User: The target is a CSD domain-containing protein.

Target sequence: MAVQGTVKWFNAEKGFGFISPDNGGADVFVHYSEIQSNGYRTLEENQRVEFEIGQGQKGPQAQAVRPL

Starting minibinder: SEEEAAEGGLSEETVTNIQIQFGLILIATGYKKKIAKNIEKAVNLIAKKAKKYRLKLDVNKLRRLLKKGSFSQIMRFLSKVADEAQKAQNQ

Computed backbone of the complex, before any changes:
Amino acid sequence: MAVQGTVKWFNAEKGFGFISPDNGGADVFVHYSEIQSNGYRTLEENQRVEFEIGQGQKGPQAQAVRPL
Amino acid sequence: SEEEAAEGGLSEETVTNIQIQFGLILIATGYKKKIAKNIEKAVNLIAKKAKKYRLKLDVNKLRRLLKKGSFSQIMRFLSKVADEAQKAQNQ
Repeated sequence: MAVQGTVKWFNAEKGFGFISPDNGGADVFVHYSEIQSNGYRTLEENQRVEFEIGQGQKGPQAQAVRPL
Repeated sequence: SEEEAAEGGLSEETVTNIQIQFGLILIATGYKKKIAKNIEKAVNLIAKKAKKYRLKLDVNKLRRLLKKGSFSQIMRFLSKVADEAQKAQNQ
């Protein structure tokens, strides 16, 4: 089930960041490869997104991240 | 994490992993509640990792940022600290 949230911080040069879910869950790591945008595989601070929370090697991570 | 890196620079991959771990420490310690115990735990864990990789960390500035700064401000500061270790490989 997809959740909505807000990008807390994103480093476009290194391709990672953190997203705060709207439902009060813990902030989650995002890698740029999970961004579903043909021309915009980057995120901005405070950007609204929809995503799924999955398991990665470093714990929970955002997957299928779509800009809203 | 691997063994302590040789004096000099760290690879870009190692620097990126350190920066990710800094962010995970911030989340795990609950520093956002601005409780002194949580802030000091974050300082201690971050400083320990910085010492392991011989990063130059201004602990007083980190503590001020943890008390008053946003996640973005803290991550920007810590990312710069780690990025400087990559530059040091040219010494």

Advisor: All structures and binding outcomes here are predictions from a modeled interface, not measurements.

User: The first trial changes the binder by Gly23Tyr/Leu24Asp/Lys32Gly/Phe71Val. How does it fare?

Advisor: It comes out far behind the start in the prediction, with no reliable bound structure. Originally, Phe71 in binder helix 4 rests against target Lys8, Trp9 and Phe18, and binder loop residue Lys32 pairs with target Asp27. Gly23 and Leu24 in binder helix 1 graze target Phe18. Shrinking an aromatic side chain while adding bulk and charge nearby plausibly spoils the fit. The start remains the working design.

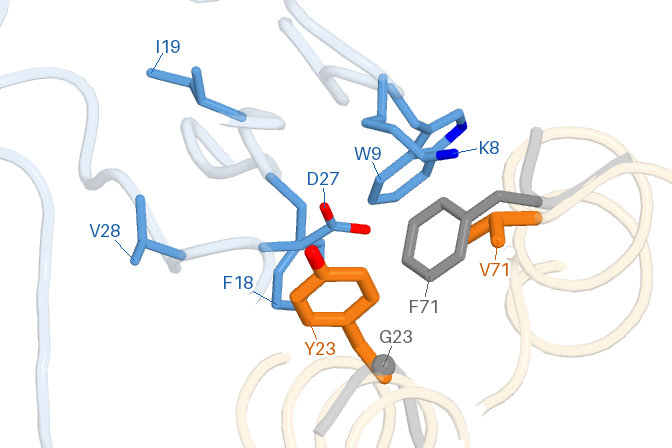
Gly23Tyr and Phe71Val overlaid on the earlier pose, with old side chains gray, new ones orange, and target residues including Trp9 and Phe18 blue. Here and below, any dashes link polar atoms that lie close in one sampled model; the discussion ignores those that don't recur across predictions.

User: What about Met75Trp/Ser79Phe, in helix 4?

Advisor: The pair is predicted to be deleterious. Met75 contacts target Trp9, and tryptophan also reaches target Phe16 and Phe18. Ser79 only skims target Trp9, whereas phenylalanine lies against it and target Lys14. Despite other gains, binder Phe71 loses target Trp9, and binder Asp83 loses its salt bridge to target Lys14, so the larger rings may displace useful interactions.

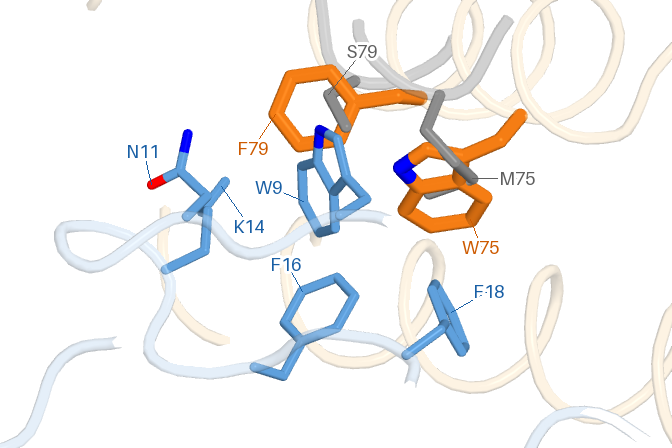
Met75Trp/Ser79Phe with target Trp9, Lys14, Phe16 and Phe18.

User: And Glu12Lys/Met75Ser?

Advisor: This falls far behind in the prediction and yields no dependable complex. Serine is probably too short and polar to replace methionine against target Trp9. Lysine at binder position 12, in helix 1, may also repel target Lys14.

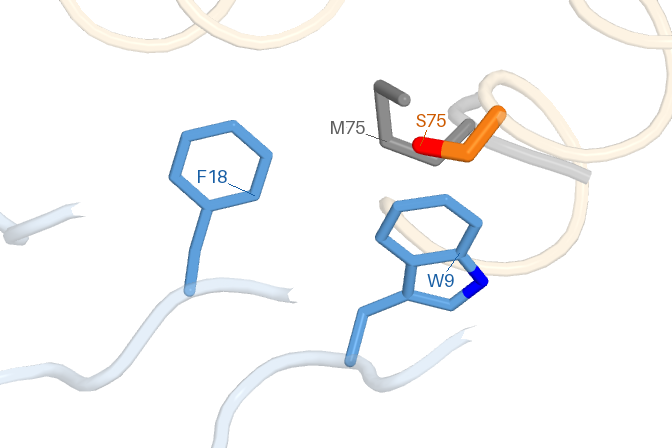
Met75Ser with target Trp9 and Phe18.

User: How does Asn17Gln/Ile20Leu do in helix 1?

Advisor: It comes out behind in the prediction. Asn17 hydrogen-bonds to target Lys58, which the longer glutamine only brushes. Leucine keeps Ile20's contacts with target Phe16, Phe29 and Lys58 and adds Phe18, so the missing hydrogen bond may be the cost.

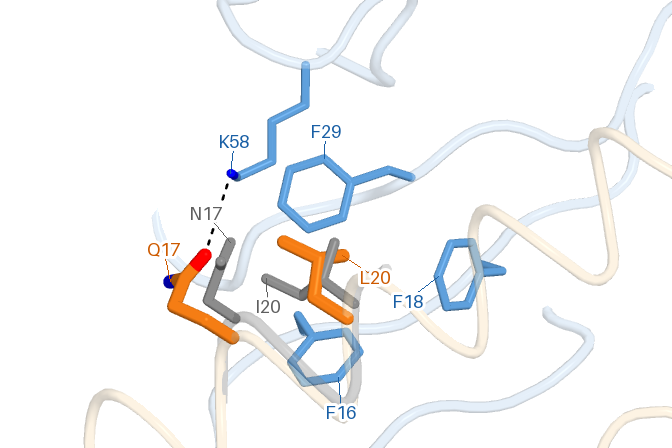
Asn17Gln/Ile20Leu with target Phe16, Phe18, Phe29 and Lys58.

User: What happens with Ile27Ala/Ser79Thr, in helices 1 and 4?

Advisor: It is predicted to be beneficial and becomes the working design. Alanine keeps Ile27's contact with target Asp27 but gives up target Phe18, while threonine turns a marginal touch on target Trp9 into packing. Its extra methyl group may suit that ring, or less hydrophobic bulk may suit the aspartate.

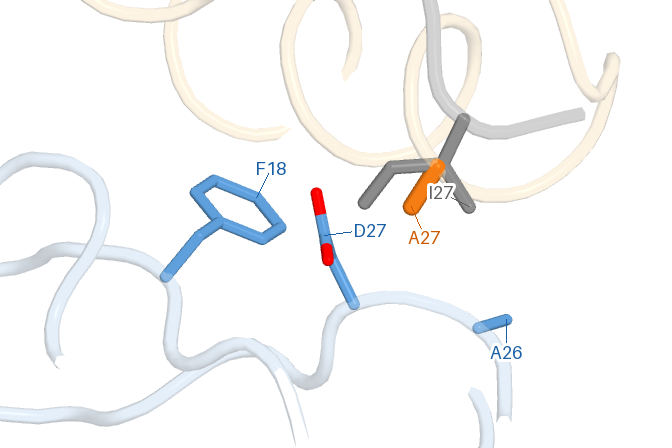
Ile27Ala with target Phe18, Ala26 and Asp27.

User: What does Ile20Met/Leu24Phe do?

Advisor: The prediction puts it behind the new working design. Methionine keeps target Phe16 and Phe29 but loses Lys58. Binder position 24 leaves target Phe18 for Phe29 and Lys58, and binder Thr79 slips off target Trp9. The original side chains seem to fit this aromatic surface better.

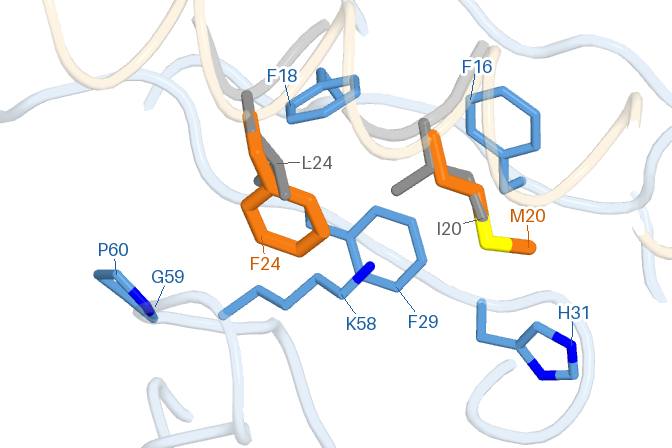
Ile20Met/Leu24Phe with target Phe16, Phe18, Phe29 and Lys58.

User: And Gln19Leu/Gly23Leu/Phe71Leu/Asp83Ile, across helices 1 and 4?

Advisor: The set is predicted to be strongly deleterious, and the binder cannot be placed reliably. It replaces Gln19 against target Phe16, removes the ring facing target Trp9 and Phe18, and eliminates the charge paired with target Lys14. Leucine at binder position 23 may also crowd target Phe18.

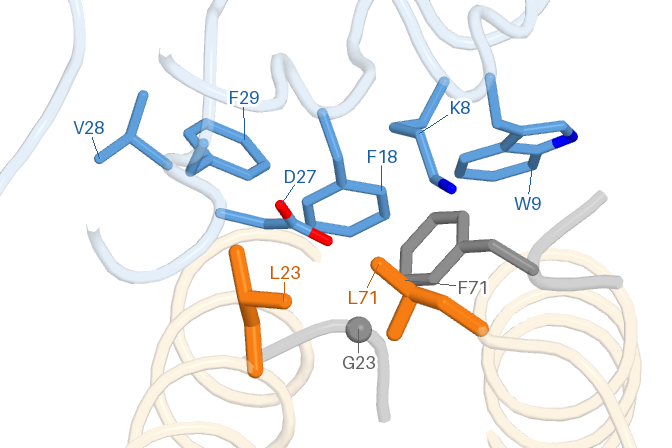
Phe71Leu and Gly23Leu with target Lys8, Trp9, Phe18 and Phe29.

User: How about Ala28Lys/Tyr31Ser, in helix 1?

Advisor: This comes out ahead in the prediction, and both changes are kept. Neither old residue holds a steady target contact, nor does the lysine, while serine grazes target Ala26 and Asp27. Binder Gln19 and Ala27 now meet target Lys14 and Phe18 respectively, although binder Lys32 loses its salt bridge. The helix may be settling more favorably.

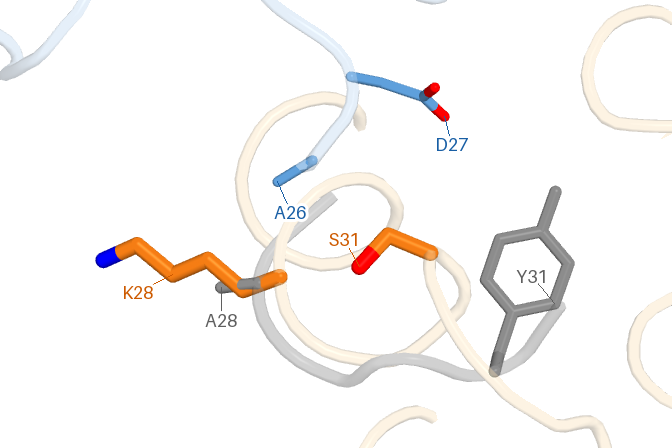
Ala28Lys/Tyr31Ser near target Ala26 and Asp27, with the old binder overlaid on the new pose.

User: What comes of Glu12Leu/Leu24Gln?

Advisor: It is predicted to be deleterious. Binder position 12 stays peripheral. Glutamine retains Leu24's contact with target Phe18, but both it and binder Ile20 lose target Lys58. A polar amide probably suits that lysine's hydrocarbon stem less well.

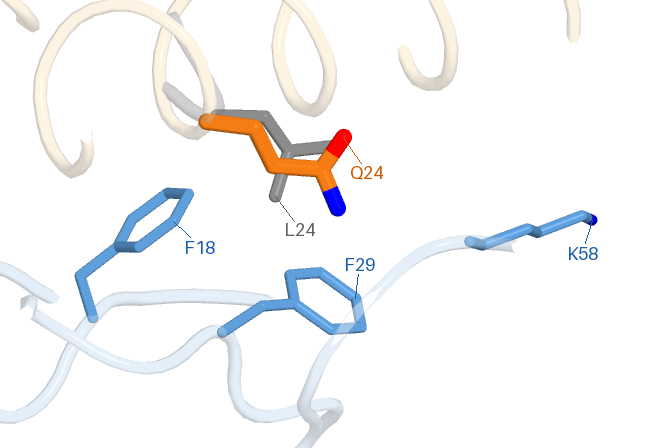
Leu24Gln with target Phe18, Phe29 and Lys58.

User: And Gly23Met/Met75Ile?

Advisor: It lands far behind in the prediction, without a trustworthy binding mode. In the working design, Met75 spans target Trp9 and Phe16. Branched isoleucine may lack that reach, and there may be no room for methionine where Gly23 approaches target Phe18.

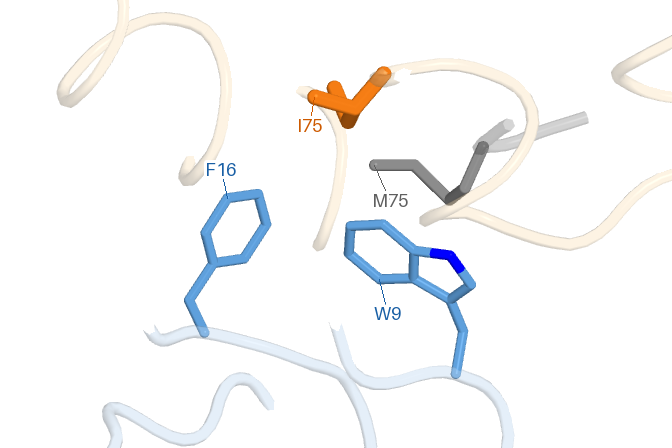
Met75Ile overlaid on the earlier pose, with target Trp9 and Phe16.

User: How does Lys41Arg/Leu55Met/Lys68Thr/Ser72Ala fare?

Advisor: The combination is predicted to be strongly deleterious. The first three positions, in helix 2, a loop and helix 3, have no lasting target contact before or after. In helix 4, Ser72 touches target Trp9 and hydrogen-bonds to target Glu45. Alanine gains contact with target Lys8 and a backbone hydrogen bond to target Trp9, but loses the glutamate bond, which may matter more.

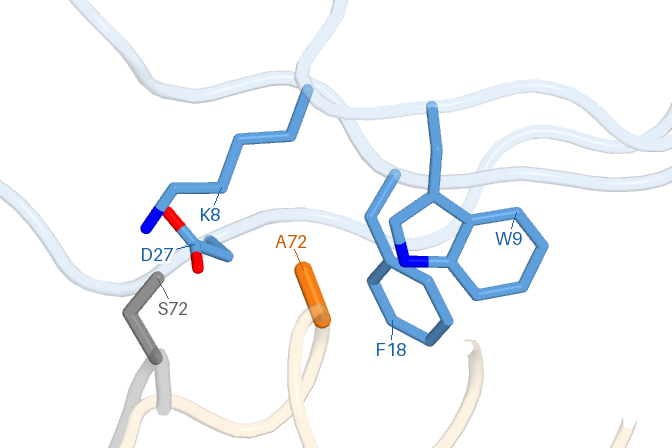
Ser72Ala near target Lys8 and Trp9, with the old binder overlaid on the new pose.

User: What about Glu13Ala/Gly30Phe/Leu55Val/Ala82Gly?

Advisor: It comes out ahead in the prediction and becomes the working design. Unlike glycine, Phe30 in binder helix 1 lightly touches target Lys8 and Asp27, while the other three positions still make no steady contact. Binder Thr79 gains packing against target Lys14. These small shifts do not clearly explain the gain.

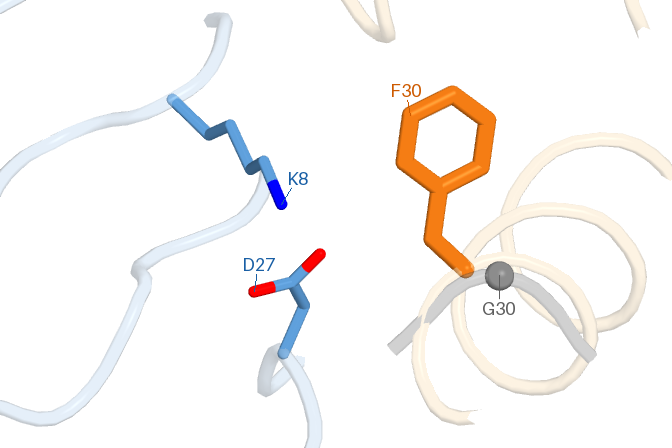
Gly30Phe with target Lys8 and Asp27.

User: And Ser72Phe/Thr79Asn?

Advisor: The prediction places it far behind, with no convincing complex. Phenylalanine cannot supply serine's hydrogen bond to target Glu45 and may crowd target Trp9. Asparagine may also fit less well than threonine against target Lys14.

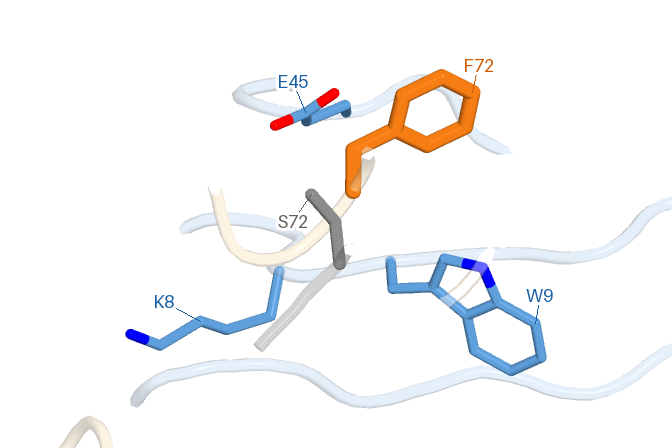
Ser72Phe with target Lys8, Trp9 and Glu45.

User: What does Ile20Met/Ser72Gly do?

Advisor: It is predicted to be deleterious. Methionine covers target Phe16 and Phe29 as isoleucine does. Glycine, however, leaves only glancing contact with target Trp9 and Glu45, suggesting that serine's packing and hydrogen bond are missed.

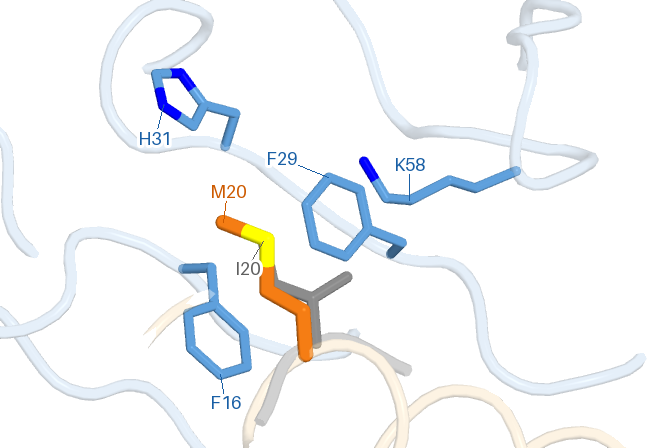
Ile20Met with target Phe16 and Phe29.

User: How about Leu24Glu/Phe71Met?

Advisor: This pair comes out far behind in the prediction, and its placement is uncertain. Both original residues lie against target Phe18. Glutamate could pair with target Lys58, but burying a charge beside a ring is probably costly, and methionine lacks phenylalanine's broad, flat face.

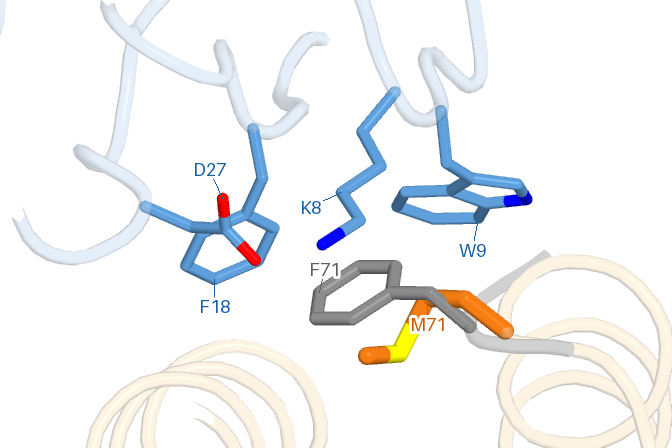
Phe71Met overlaid on the earlier pose, with target Lys8, Trp9 and Phe18.

User: And Leu24Val/Ser31Asp?

Advisor: The predicted effect is deleterious. The shorter valine keeps target Phe18 but loses target Lys58, whose hydrogen bond with binder Asn17 also disappears. Aspartate gives up Ser31's contact with target Ala26, perhaps repelled by neighboring target Asp27.

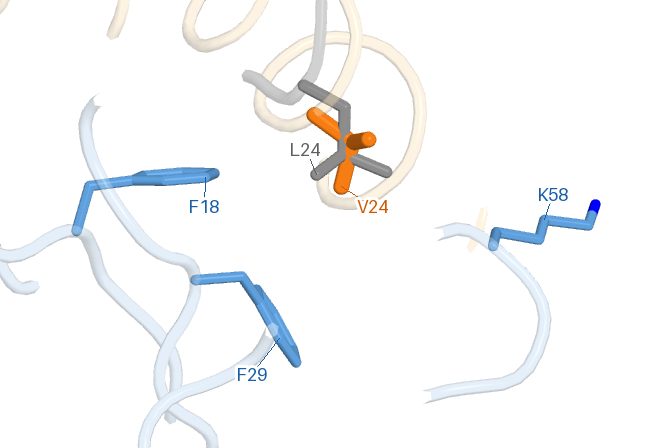
Leu24Val with target Phe18, Phe29 and Lys58.

User: What happens with Gln19Met/Phe30Leu?

Advisor: It comes out far behind in the prediction. Gln19 both leans on and hydrogen-bonds to target Lys14, and methionine keeps only its contact with target Phe16. Leucine loses Phe30's light touch on target Lys8 and Asp27. Losing the amide is a plausible cause, though the trial does not isolate it.

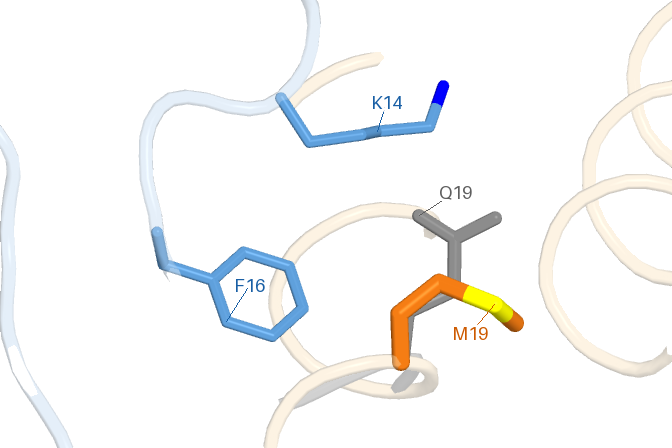
Gln19Met with target Lys14 and Phe16.

User: How does Leu24Ile/Thr79His do?

Advisor: It is predicted to be strongly deleterious, leaving no reliable structure to inspect. Isoleucine branches nearer the backbone and may not bridge target Phe18 and Lys58 as leucine does. Histidine may fit poorly where threonine meets target Lys14.

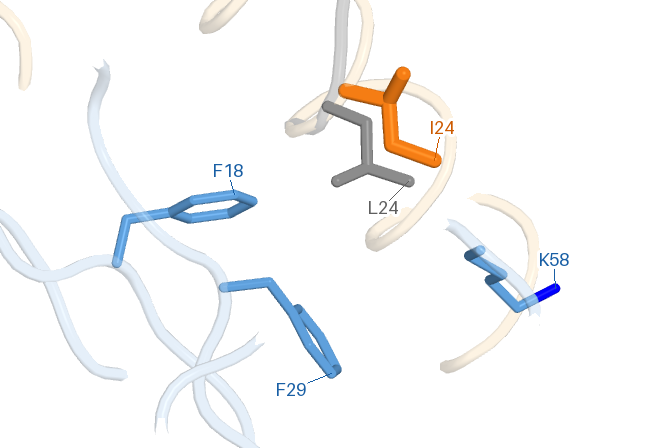
Leu24Ile overlaid on the earlier pose, with target Phe18, Phe29 and Lys58.

User: And Gln21Ile/Ser31Ile/Ser72Trp/Met75Val?

Advisor: This falls far behind in the prediction, with no credible bound arrangement. In binder helix 1, Gln21 only skims target Lys58, and Ser31 meets target Ala26. The likelier trouble is around target Trp9, where a bulky ring replaces the hydrogen-bonding Ser72 and a short valine replaces Met75.

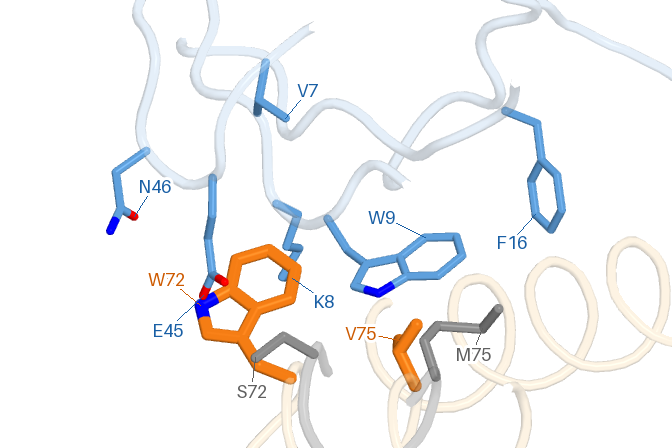
Ser72Trp and Met75Val overlaid on the earlier pose, with target Trp9, Phe16 and Glu45.

User: Which design is best overall, and what does this target want?

Advisor: The best carries Ile27Ala/Ser79Thr, Ala28Lys/Tyr31Ser and Glu13Ala/Gly30Phe/Leu55Val/Ala82Gly. It comes out far ahead of the start in the prediction, with a confidently modeled interface.

Its sequence: SEEEAAEGGLSEATVTNIQIQFGLILAKTFSKKKIAKNIEKAVNLIAKKAKKYRVKLDVNKLRRLLKKGSFSQIMRFLTKVGDEAQKAQNQ

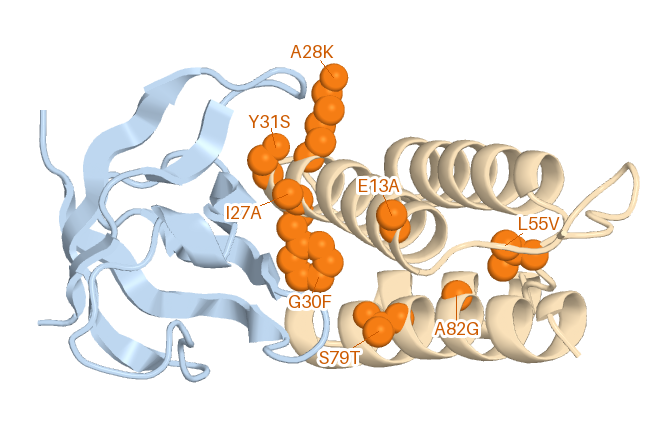
The whole final complex, with the target pale blue, the binder pale orange and side chains that differ from the start as orange spheres.

The predictions favor a closely fitted hydrophobic surface on binder helices 1 and 4, covering target Trp9, Phe16, Phe18 and Phe29. The binder supplies it through aliphatic Ile20 and Leu24, aromatic Phe71 and flexible Met75, with Gly23 apparently leaving room for target Phe18.

Around that core, they favor polar partners: binder Asn17 for target Lys58, binder Gln19 and Asp83 for target Lys14, and binder Ser72 and Arg76 for target Glu45. The predicted gains leave all these residues in place and include compact side chains at the binder's rim, namely Ala27, Ser31 and Thr79.

Every trial combines changes, so preferences at single positions are inferences. With that limit, the predictions argue against bulk at binder position 23, charge or altered shape at 24, removing the ring at 71, replacing methionine at 75, and trading the hydrogen bonds of 17, 19 or 72 for extra packing.